# Side-chain swaps in a nanobody against bis(5'-nucleosyl)-tetraphosphatase

The target is bis(5'-nucleosyl)-tetraphosphatase [asymmetrical] from Dikarya: MPKQLYFSKFPVGSQVFYRTKLSAAFVNLKPILPGHVLVIPQRAVPRLKDLTPSELTDLFTSVRKVQQVIEKVFSASASNIGIQDGVDAGQTVPHVHVHIIPRKKADFSENDLVYSELEKNEGNLASLYLTGNERYAGDERPPTSMRQAIPKDEDRKPRTLEEMEKEAQWLKGYFSEEQEKE

The starting nanobody, numbered sequentially along the chain: QVQLQESGGGLVQAGESLRLSCAASGGTSSVALMGWFRQAPGKEREFVASIYVFDSTTYAMDFVKGRFTISRDNSKNTLYLQMNSLKPEDTAVYYCAALRRVLNVDRAEYYDYWGQGTQVTVSS

Predicted complex (target, then binder):
């Protein structure tokens, strides 16, 4: 049986859609845009410099693989890939994690907004996990424009465990065609 | 196969409201996006609104902003379109559609599954 995956001290096993011996990728509690995911080394170390060469290689090979699938599934033409490596860069969870945020050409005018929203997301990451199951359950939202508008952090709500698990299972099918008998 | 069945269409007066429903059945776990299109006589099928099923992010055309609300009931796999302040130009056949990936959400040719449509007629 695979071991429970932890992001720092937080169990995220039900959020995982891709896993290697040394790395894993999981869906986000409060994504900035659909397809905003995290890739981590399985060993909980706080800084890139603490990774072994094998871990570093596996991590970034995994980032590239996950990025390719996420771009295809979300019809994106580009990705923001970011790491806040250290507290002074805004890291609040002491476990190396790589953000992947799929982008489209239509979102270009919102490019600078993505960076401020990512800063807010990373800054609150630890507190979001510490609040436990205080997640929104409602599905109703005002319509947004055709473009993938980026709502402000205060207008976004954390997702339920059920929502994350369903998204993870859906994404998982795009990674391991050899592992599926369909 | 995912099967989609619309209901709730009809004849209404301008300014009135109508709620469309779309019941989804079959392999719905493979669906990432559900949405509504409409087609007026002599016009091409037009995107109205859609919803990402895993976090309820919505997309909508500006012409419906503030008048139409898309929503979904996860427990019943049912998509809704609440249409308020209806105008004669909203007269069309409304189609429910579903997509396995989040591809060009406004392009009808990318949607994998379609309902039969329900007629909405708004008289002045």
């Amino acid at each position: 049986m695979p071991k429970q995956l932890y992001f720092s001290k937080f169990p995220v096993g039900s959020q995982v859609f891709y896993r290697t011996k040394l790395s894993a990728a999981f869906v986000n509690l409060k994504p900035i845009l659909p397809g905003h995911v995290l890739v981590i080394p399985q060993r909980a170390v706080p800084r890139l410099k603490d990774l072994t060469p094998s871990e570093l290689t596996d991590l970034f090979t995994s980032v590239r693989k996950v990025q390719q699938v996420i771009e295809k599934v979300f019809s994106a033409s580009a990705s923001n890939i970011g790491i806040q490596d250290g507290v002074d860069a805004g890291q609040t969870v002491p476990h190396v994690h790589v953000h992947i945020i799929p982008r489209k050409k239509a979102d270009f005018s919102e490019n600078d907004l993505v960076y401020s929203e990512l800063e807010k997301n990373e800054g609150n990451l630890a507190s979001l996990y510490l609040t436990g199951n205080e997640r929104y359950a409602g599905d109703e939202r005002p319509p947004t424009s055709m473009r993938q508008a980026i709502p402000k952090d205060e207008d976004r709500k954390p997702r339920t465990l059920e929502e994350m698990e369903k998204e993870a299972q859906w994404l998982k099918g795009y990674f391991s065609e050899e592992q599926e008998k369909e | 196969q995912v099967q989609l069945q619309e209901s709730g269409g009809g004849l209404v007066q301008a300014g009135e409201s109508l709620r469309l429903s779309c019941a989804a059945s079959g392999g719905t776990s493979s669906v990432a996006l559900m949405g509504w299109f409409r087609q007026a006589p002599g016009k091409e099928r037009e995107f109205v609104a859609s919803i990402y099923v895993f976090d309820s992010t919505t997309y909508a055309m500006d012409f419906v902003k503030g008048r139409f609300t898309i929503s979904r009931d996860n427990s019943k796999n049912t998509l809704y379109l609440q249409m308020n302040s209806l105008k004669p130009e909203d007269t069309a056949v409304y189609y429910c559609a579903a997509l396995r990936r989040v591809l060009n959400v406004d392009r009808a040719e990318y949607y994998d599954y379609w309902g039969q449509g329900t007629q909405v007629t708004v008289s002045s």

Every structure and binding effect described here is a computational prediction, not a measurement.

1. S29N/Y52D/R100E/L103Y in the binder: likely a far poorer binder than the starting design, which remains the incumbent. No reliable pose emerges. Originally, the binder's Tyr52 rests against the target's Pro34, Phe74 and Trp170 and hydrogen-bonds to Glu167. Aspartate removes the ring and would put like charges together, a plausible cause, though the other swaps may contribute.

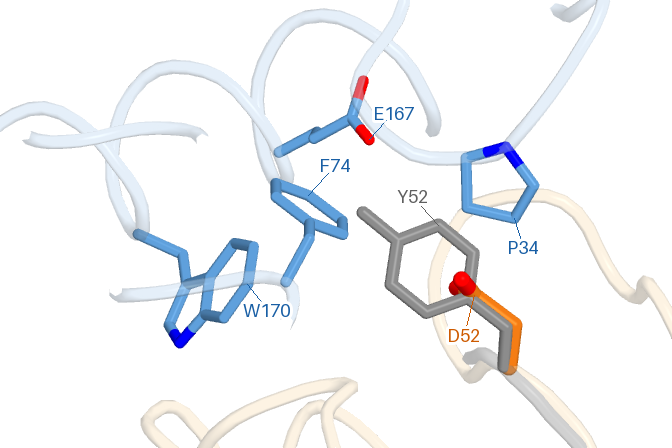
Y52D laid onto the starting pose near Pro34, Phe74, Glu167 and Trp170, with the old side chain gray, the new one orange and target residues blue. Only one of the repeated predictions is pictured each time, with dashes for its possible hydrogen bonds; the text counts only contacts that most of the models share.

2. Our calculations indicate that D55G/T57W/L103G favors complex formation, making this candidate the incumbent. In CDR2, the binder's Thr57 reached only the target's Pro34, whereas Trp57 spreads across Pro31, Leu33, Pro34 and Met146. The glycines surrender packing on target Arg159 and Ser75, a hydrogen bond to Arg141 goes, and the pose shifts. Covering a nonpolar patch with a broad ring may outweigh those losses.

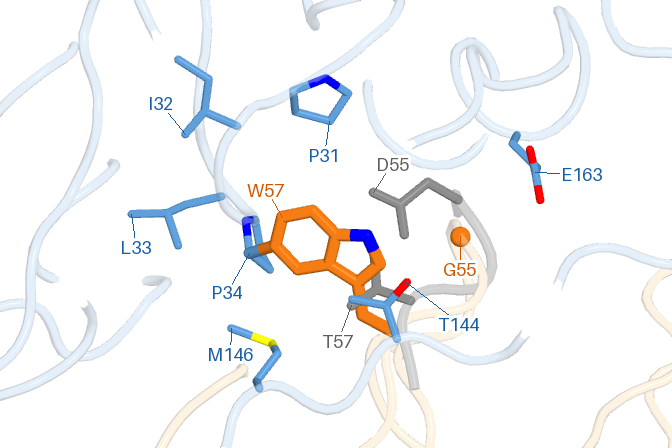
T57W and D55G, with target Pro31, Leu33, Pro34, Met146 and Glu163.

3. Probably, F54W/R101Q/V102L leaves the binder holding the target less tightly, so the incumbent stays. The binder's Trp54 merely repeats phenylalanine's contacts with target Arg159, Lys166, Glu167 and Trp170. In CDR3, Gln101 removes a like-charge pairing with target Lys72, and Leu102 adds backbone bonding to Ser75. The binder's Arg100 loses its hydrogen bond to target Tyr174, but the contacts offer no clear explanation.

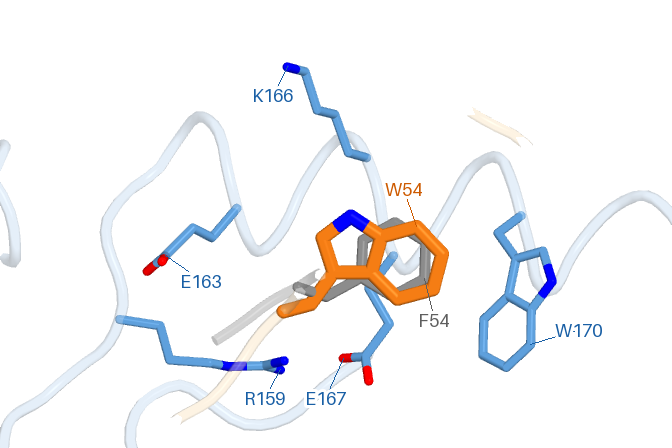
F54W beside target Arg159, Lys166, Glu167 and Trp170.

4. Against the incumbent, the T58L/V102P variant wins on predicted affinity and takes over. The binder's Leu58 keeps packing on target Pro143 but drops threonine's hydrogen bonds to Thr144 and Met146. Pro102, lacking an amide hydrogen, gives up valine's backbone bond to target Val73 and nestles against both Phe74 and Trp170. Nonpolar fit, and perhaps a stiffer CDR3, seem to repay the lost bonds.

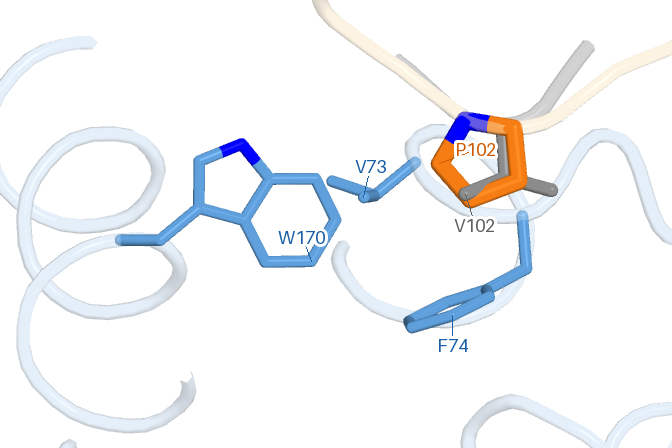
V102P with target Val73, Phe74 and Trp170.

5. S30L/I51Y/S56V/P102L in the binder: likely much weaker than the incumbent, and not kept. The binder's Leu102 restores backbone bonding to target Val73 but leaves Trp170, while Leu30 gains a backbone bond to that tryptophan. Val56 only grazes the target, and Tyr51 makes no lasting contact. Losing proline's fit may matter, as may the bulkier tyrosine within the binder.

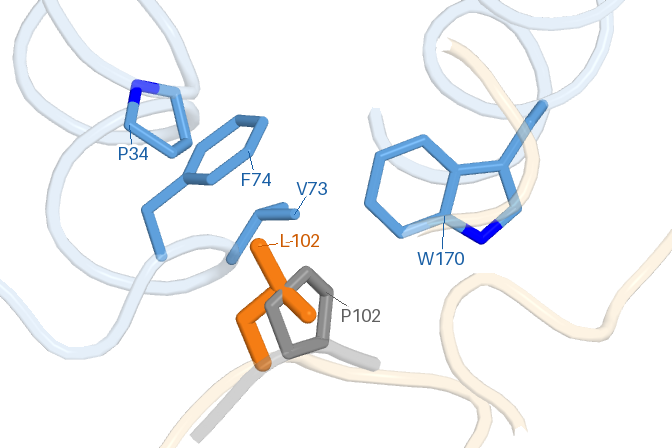
P102L with target Pro34, Val73, Phe74 and Trp170.

6. Calculations indicate that Y52L/F54R/S56G/V105G strongly disfavors the complex, and the incumbent stands. The candidate has no dependable pose. The binder's Ser56 and Val105 offered little contact, but Tyr52 and Phe54 together covered target Phe74, Lys166, Glu167 and Trp170. Leucine cannot supply tyrosine's hydrogen bond, and arginine would bring positive charge near Lys166, so these aromatic swaps are the likelier culprits.

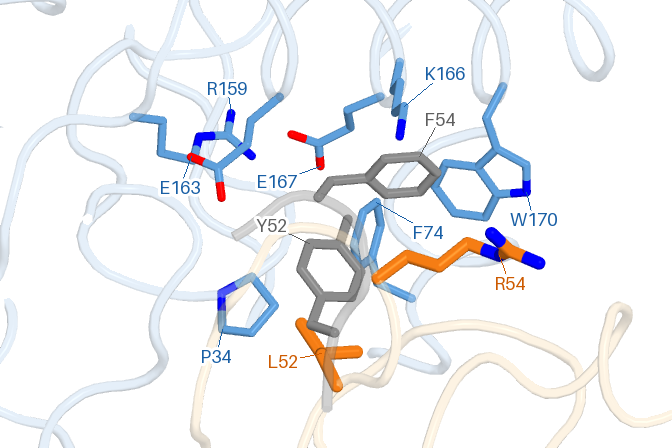
Y52L and F54R near target Phe74, Lys166, Glu167 and Trp170.

7. V31L/W57T/R101T/D106Y probably leaves the binder gripping far less tightly, and is dropped. Again, no convincing pose forms. The swaps remove the binder's Trp57 from target Pro31, Leu33 and Pro34, its Arg101 from Val73 and Tyr174, and its Asp106 from a salt bridge with Arg147. Binder Val31 had no stable contact. With so much disturbed, blame cannot be assigned.

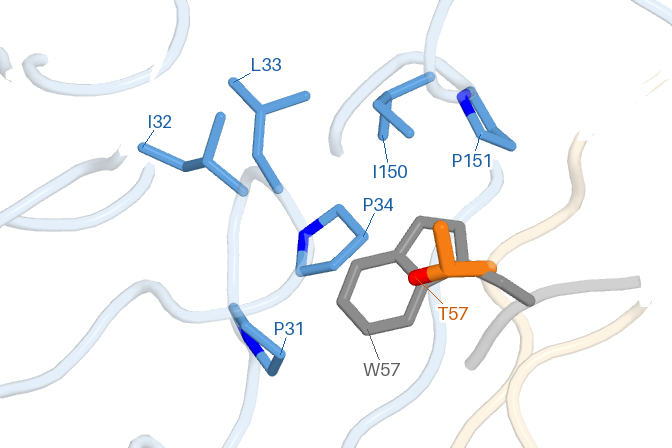
W57T beside target Pro31, Leu33, Pro34 and Pro151.

8. Against the incumbent, the Y52R/F54M/S56T/Y59I variant loses heavily on predicted affinity and is set aside. Its pose is unresolved. The binder's Ser56 and Tyr59 only brushed the target, so suspicion again falls on the rings at 52 and 54. Arginine could in principle pair with target Glu167, but flexible chains may be poor substitutes for flat rings against Phe74 and Trp170.

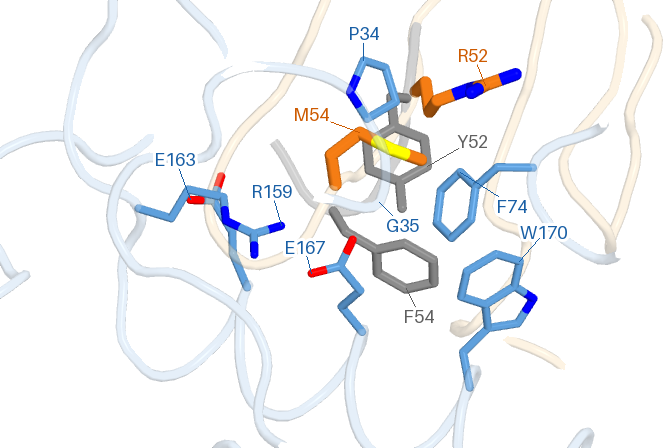
F54M and Y52R laid onto the incumbent's pose, near target Phe74, Glu167 and Trp170.

9. L58F/R101S/G103Y/D106E in the binder: likely a much poorer binder, leaving the incumbent in place. The binder's Phe58 moves from target Pro143 to Thr144 and Met146, and Ser101 trades packing on Val73 and Tyr174 for a hydrogen bond to Tyr174. Tyr103 touches target Ser75 but loses glycine's backbone bond to Lys104, while Glu106 loses the Arg147 salt bridge. The new contacts apparently fail to replace the old.

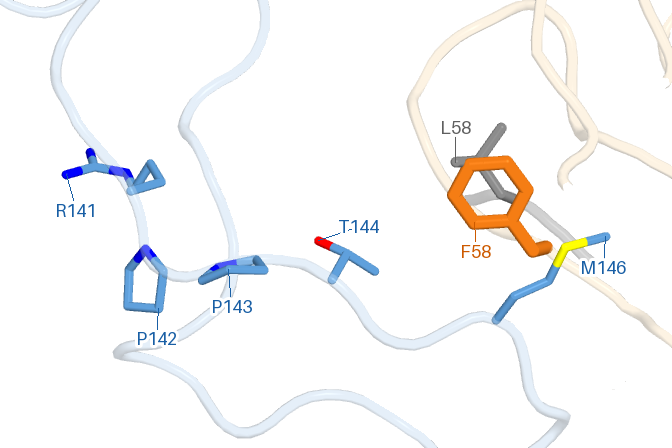
L58F with target Pro143, Thr144 and Met146.

10. Our calculations suggest that W57T/R101T/D106Y/Y110E works strongly against complex formation, so nothing carries forward. The binder's Thr57 holds only target Pro34, abandoning Pro31 and Leu33, and Tyr106 forfeits the Arg147 salt bridge. Thr101 still engages target Val73 and Tyr174, while binder position 110 stays out of contact. The uncovered patch and lost charge pair are both reasonable suspects.

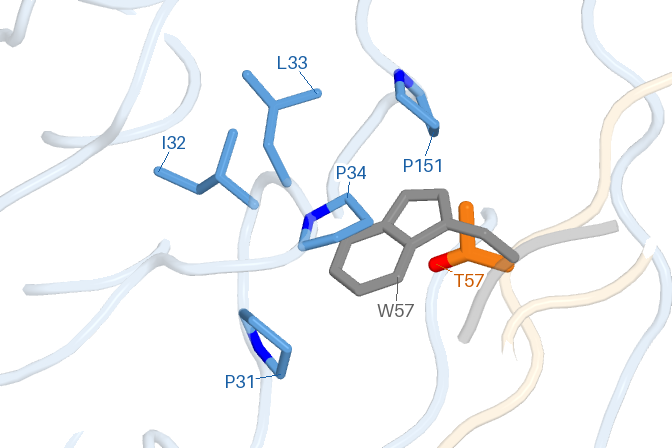
W57T with target Pro31, Leu33 and Pro34.

11. Probably, W57T/L58T/P102F leaves the binder attached far more weakly, and the incumbent holds. The pose shifts. The binder's Thr58 regains hydrogen bonds to target Thr144, but Thr57 again reaches only Pro34, and Phe102 exchanges Trp170 for Pro34 while keeping Phe74. As in candidate 5, extra hydrogen bonds do not appear to make up for lost nonpolar packing.

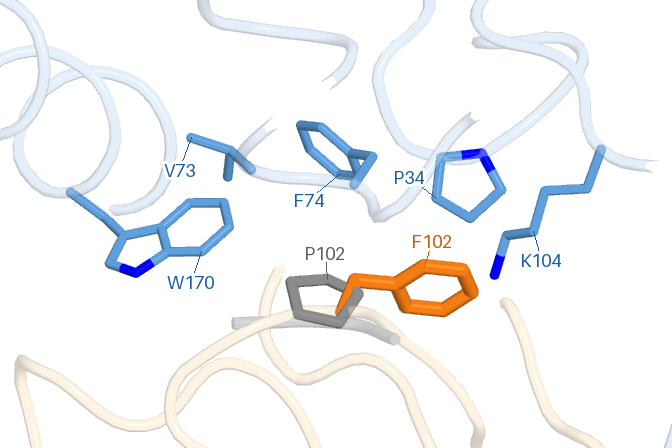
P102F among target Pro34, Val73, Phe74 and Trp170.

12. Against the incumbent, the L33I/L99G/R101T/R107S variant comes out ahead on predicted affinity and replaces it. The binder's Thr101 lies against target Val73 and Tyr174 just as arginine did, and its positions 33, 99 and 107 have no persistent contact before or after. The contacts do not explain the gain. They do suggest that R101T was not what sank candidates 7 and 10.

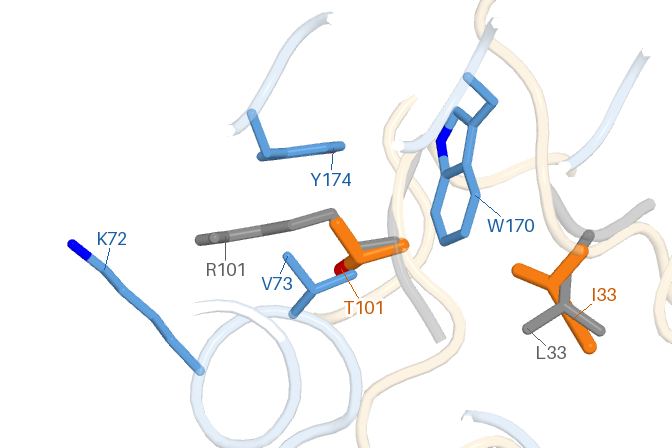
R101T and L33I, with target Lys72, Val73, Trp170 and Tyr174.

13. S30N/Y52K in the binder: likely far weaker than the incumbent, which stays. No trustworthy pose is found. The binder's Ser30 only skimmed target Trp170, whereas Tyr52 packed against Phe74 and hydrogen-bonded to Glu167. Lysine complements glutamate's charge yet fares like aspartate, leucine and arginine, suggesting that this site needs a ring with a polar tip.

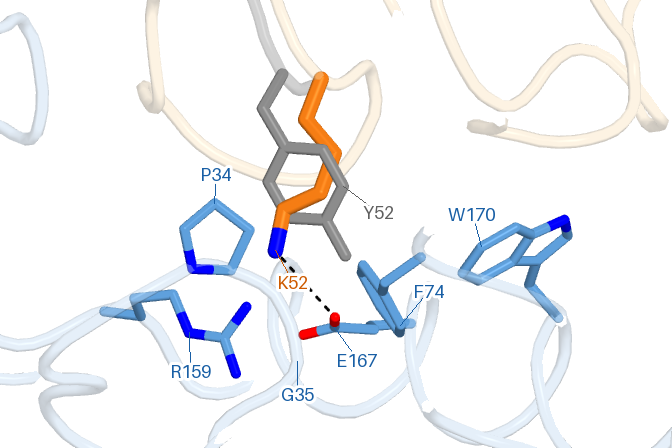
Y52K near target Pro34, Phe74, Glu167 and Trp170.

14. Our calculations indicate that V31I/V105M is roughly neutral toward complex formation, so the incumbent is retained. Neither binder position holds a steady contact before or after, which may be why these conservative swaps are tolerated. Packing appears elsewhere, including binder Trp57 on target Met146 and binder Pro102 on target Val73, without a clear benefit.

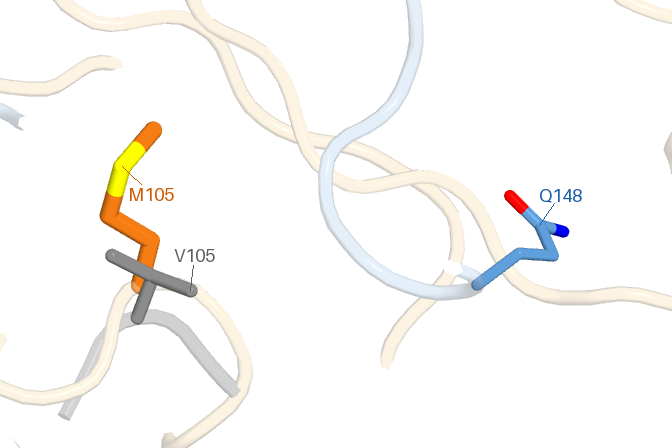
V105M with target Gln148.

15. G55S/Y59F/D106E probably loosens the binder's hold, and is not adopted. The binder's Ser55 now packs against target Arg159, and Glu106 forms a salt bridge with Arg147, whereas this incumbent's Asp106 has no steady partner. Phe59, however, loses tyrosine's contact with target Gln148. That loss, or glycine's lost backbone freedom, may outweigh a salt bridge.

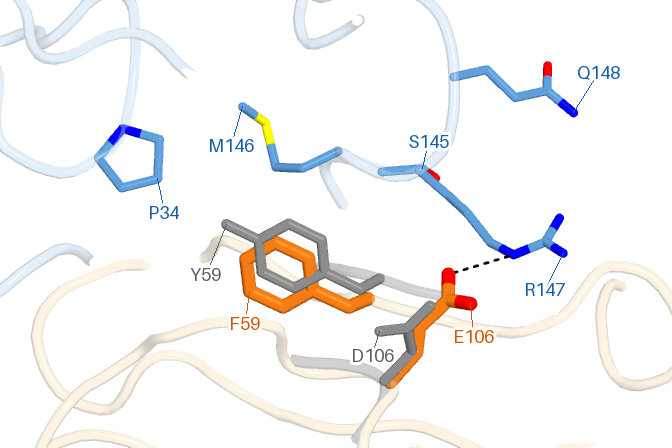
Y59F and D106E with target Met146, Arg147 and Gln148.

16. Against the incumbent, the S29T/L58F/Y59L/T101I variant falls behind on predicted affinity and is discarded. The binder's Phe58 loses leucine's seat on target Pro142, Pro143 and Thr144, and Ile101 only grazes Val73 and Tyr174. Leu59 retains target Gln148, and Thr29 stays marginal. The bigger side chains at 58 and 101 seem to fit less well.

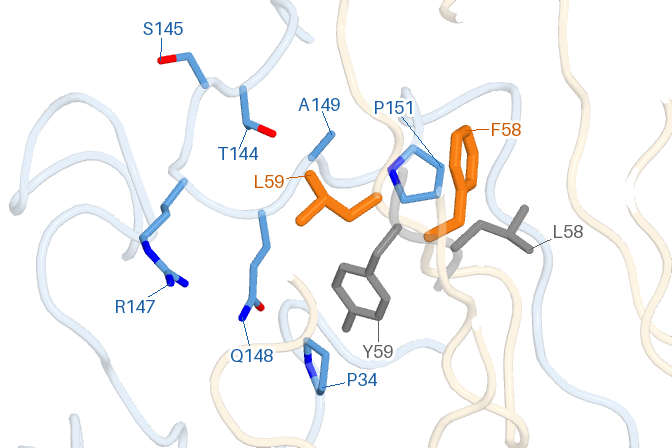
L58F and Y59L with target Thr144, Ser145 and Gln148.

17. A32M/R100I in the binder: likely a far poorer binder, so the incumbent remains. No credible pose emerges. In CDR1, the binder's small Ala32 sat against target Trp170, where methionine may not fit. Binder Arg100 made backbone hydrogen bonds to Trp170 and Tyr174, which a branched isoleucine might disturb by reshaping the loop. The two effects cannot be separated.

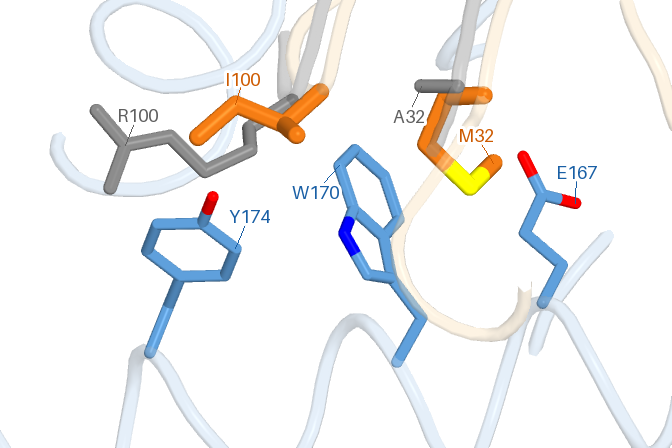
A32M and R100I near target Glu167, Trp170 and Tyr174.

The best design overall is candidate 12, carrying D55G/T57W/L103G, T58L/V102P and L33I/L99G/R101T/R107S. It is predicted to bind far better than the start, with a confidently modelled interface.

Its sequence: QVQLQESGGGLVQAGESLRLSCAASGGTSSVAIMGWFRQAPGKEREFVASIYVFGSWLYAMDFVKGRFTISRDNSKNTLYLQMNSLKPEDTAVYYCAAGRTPGNVDSAEYYDYWGQGTQVTVSS

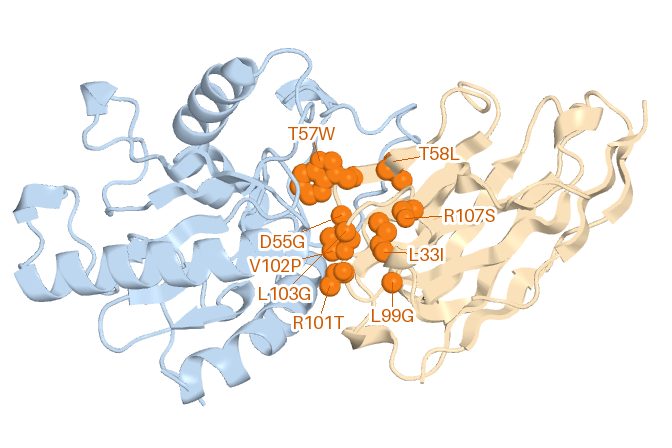
The whole final complex, with the target pale blue, the binder pale orange and side chains that differ from the start as orange spheres.

What does this target want? The predictions favor close packing on its helical face around Phe74, Glu167, Trp170 and Tyr174. On the binder, that means Tyr52 for its ring and its hydrogen bond to Glu167, Phe54 alongside, and compact Ala32 and Pro102 against Trp170. The binder's Arg100 and Gly103 supply backbone hydrogen bonds, and Thr101 suffices to cover target Val73 and Tyr174.

On the target's loops, the predictions favor a broad binder Trp57 over Pro31, Leu33, Pro34 and Pro151, an aliphatic Leu58 along Pro142 to Thr144, and Tyr59 against Gln148.

They discourage replacing the binder's Tyr52, shrinking Trp57, putting phenylalanine at 58, enlarging Pro102, or trading packing for extra polar contacts. Because every candidate combines swaps, these preferences are inferences from recurring patterns, and no single swap has been tested alone.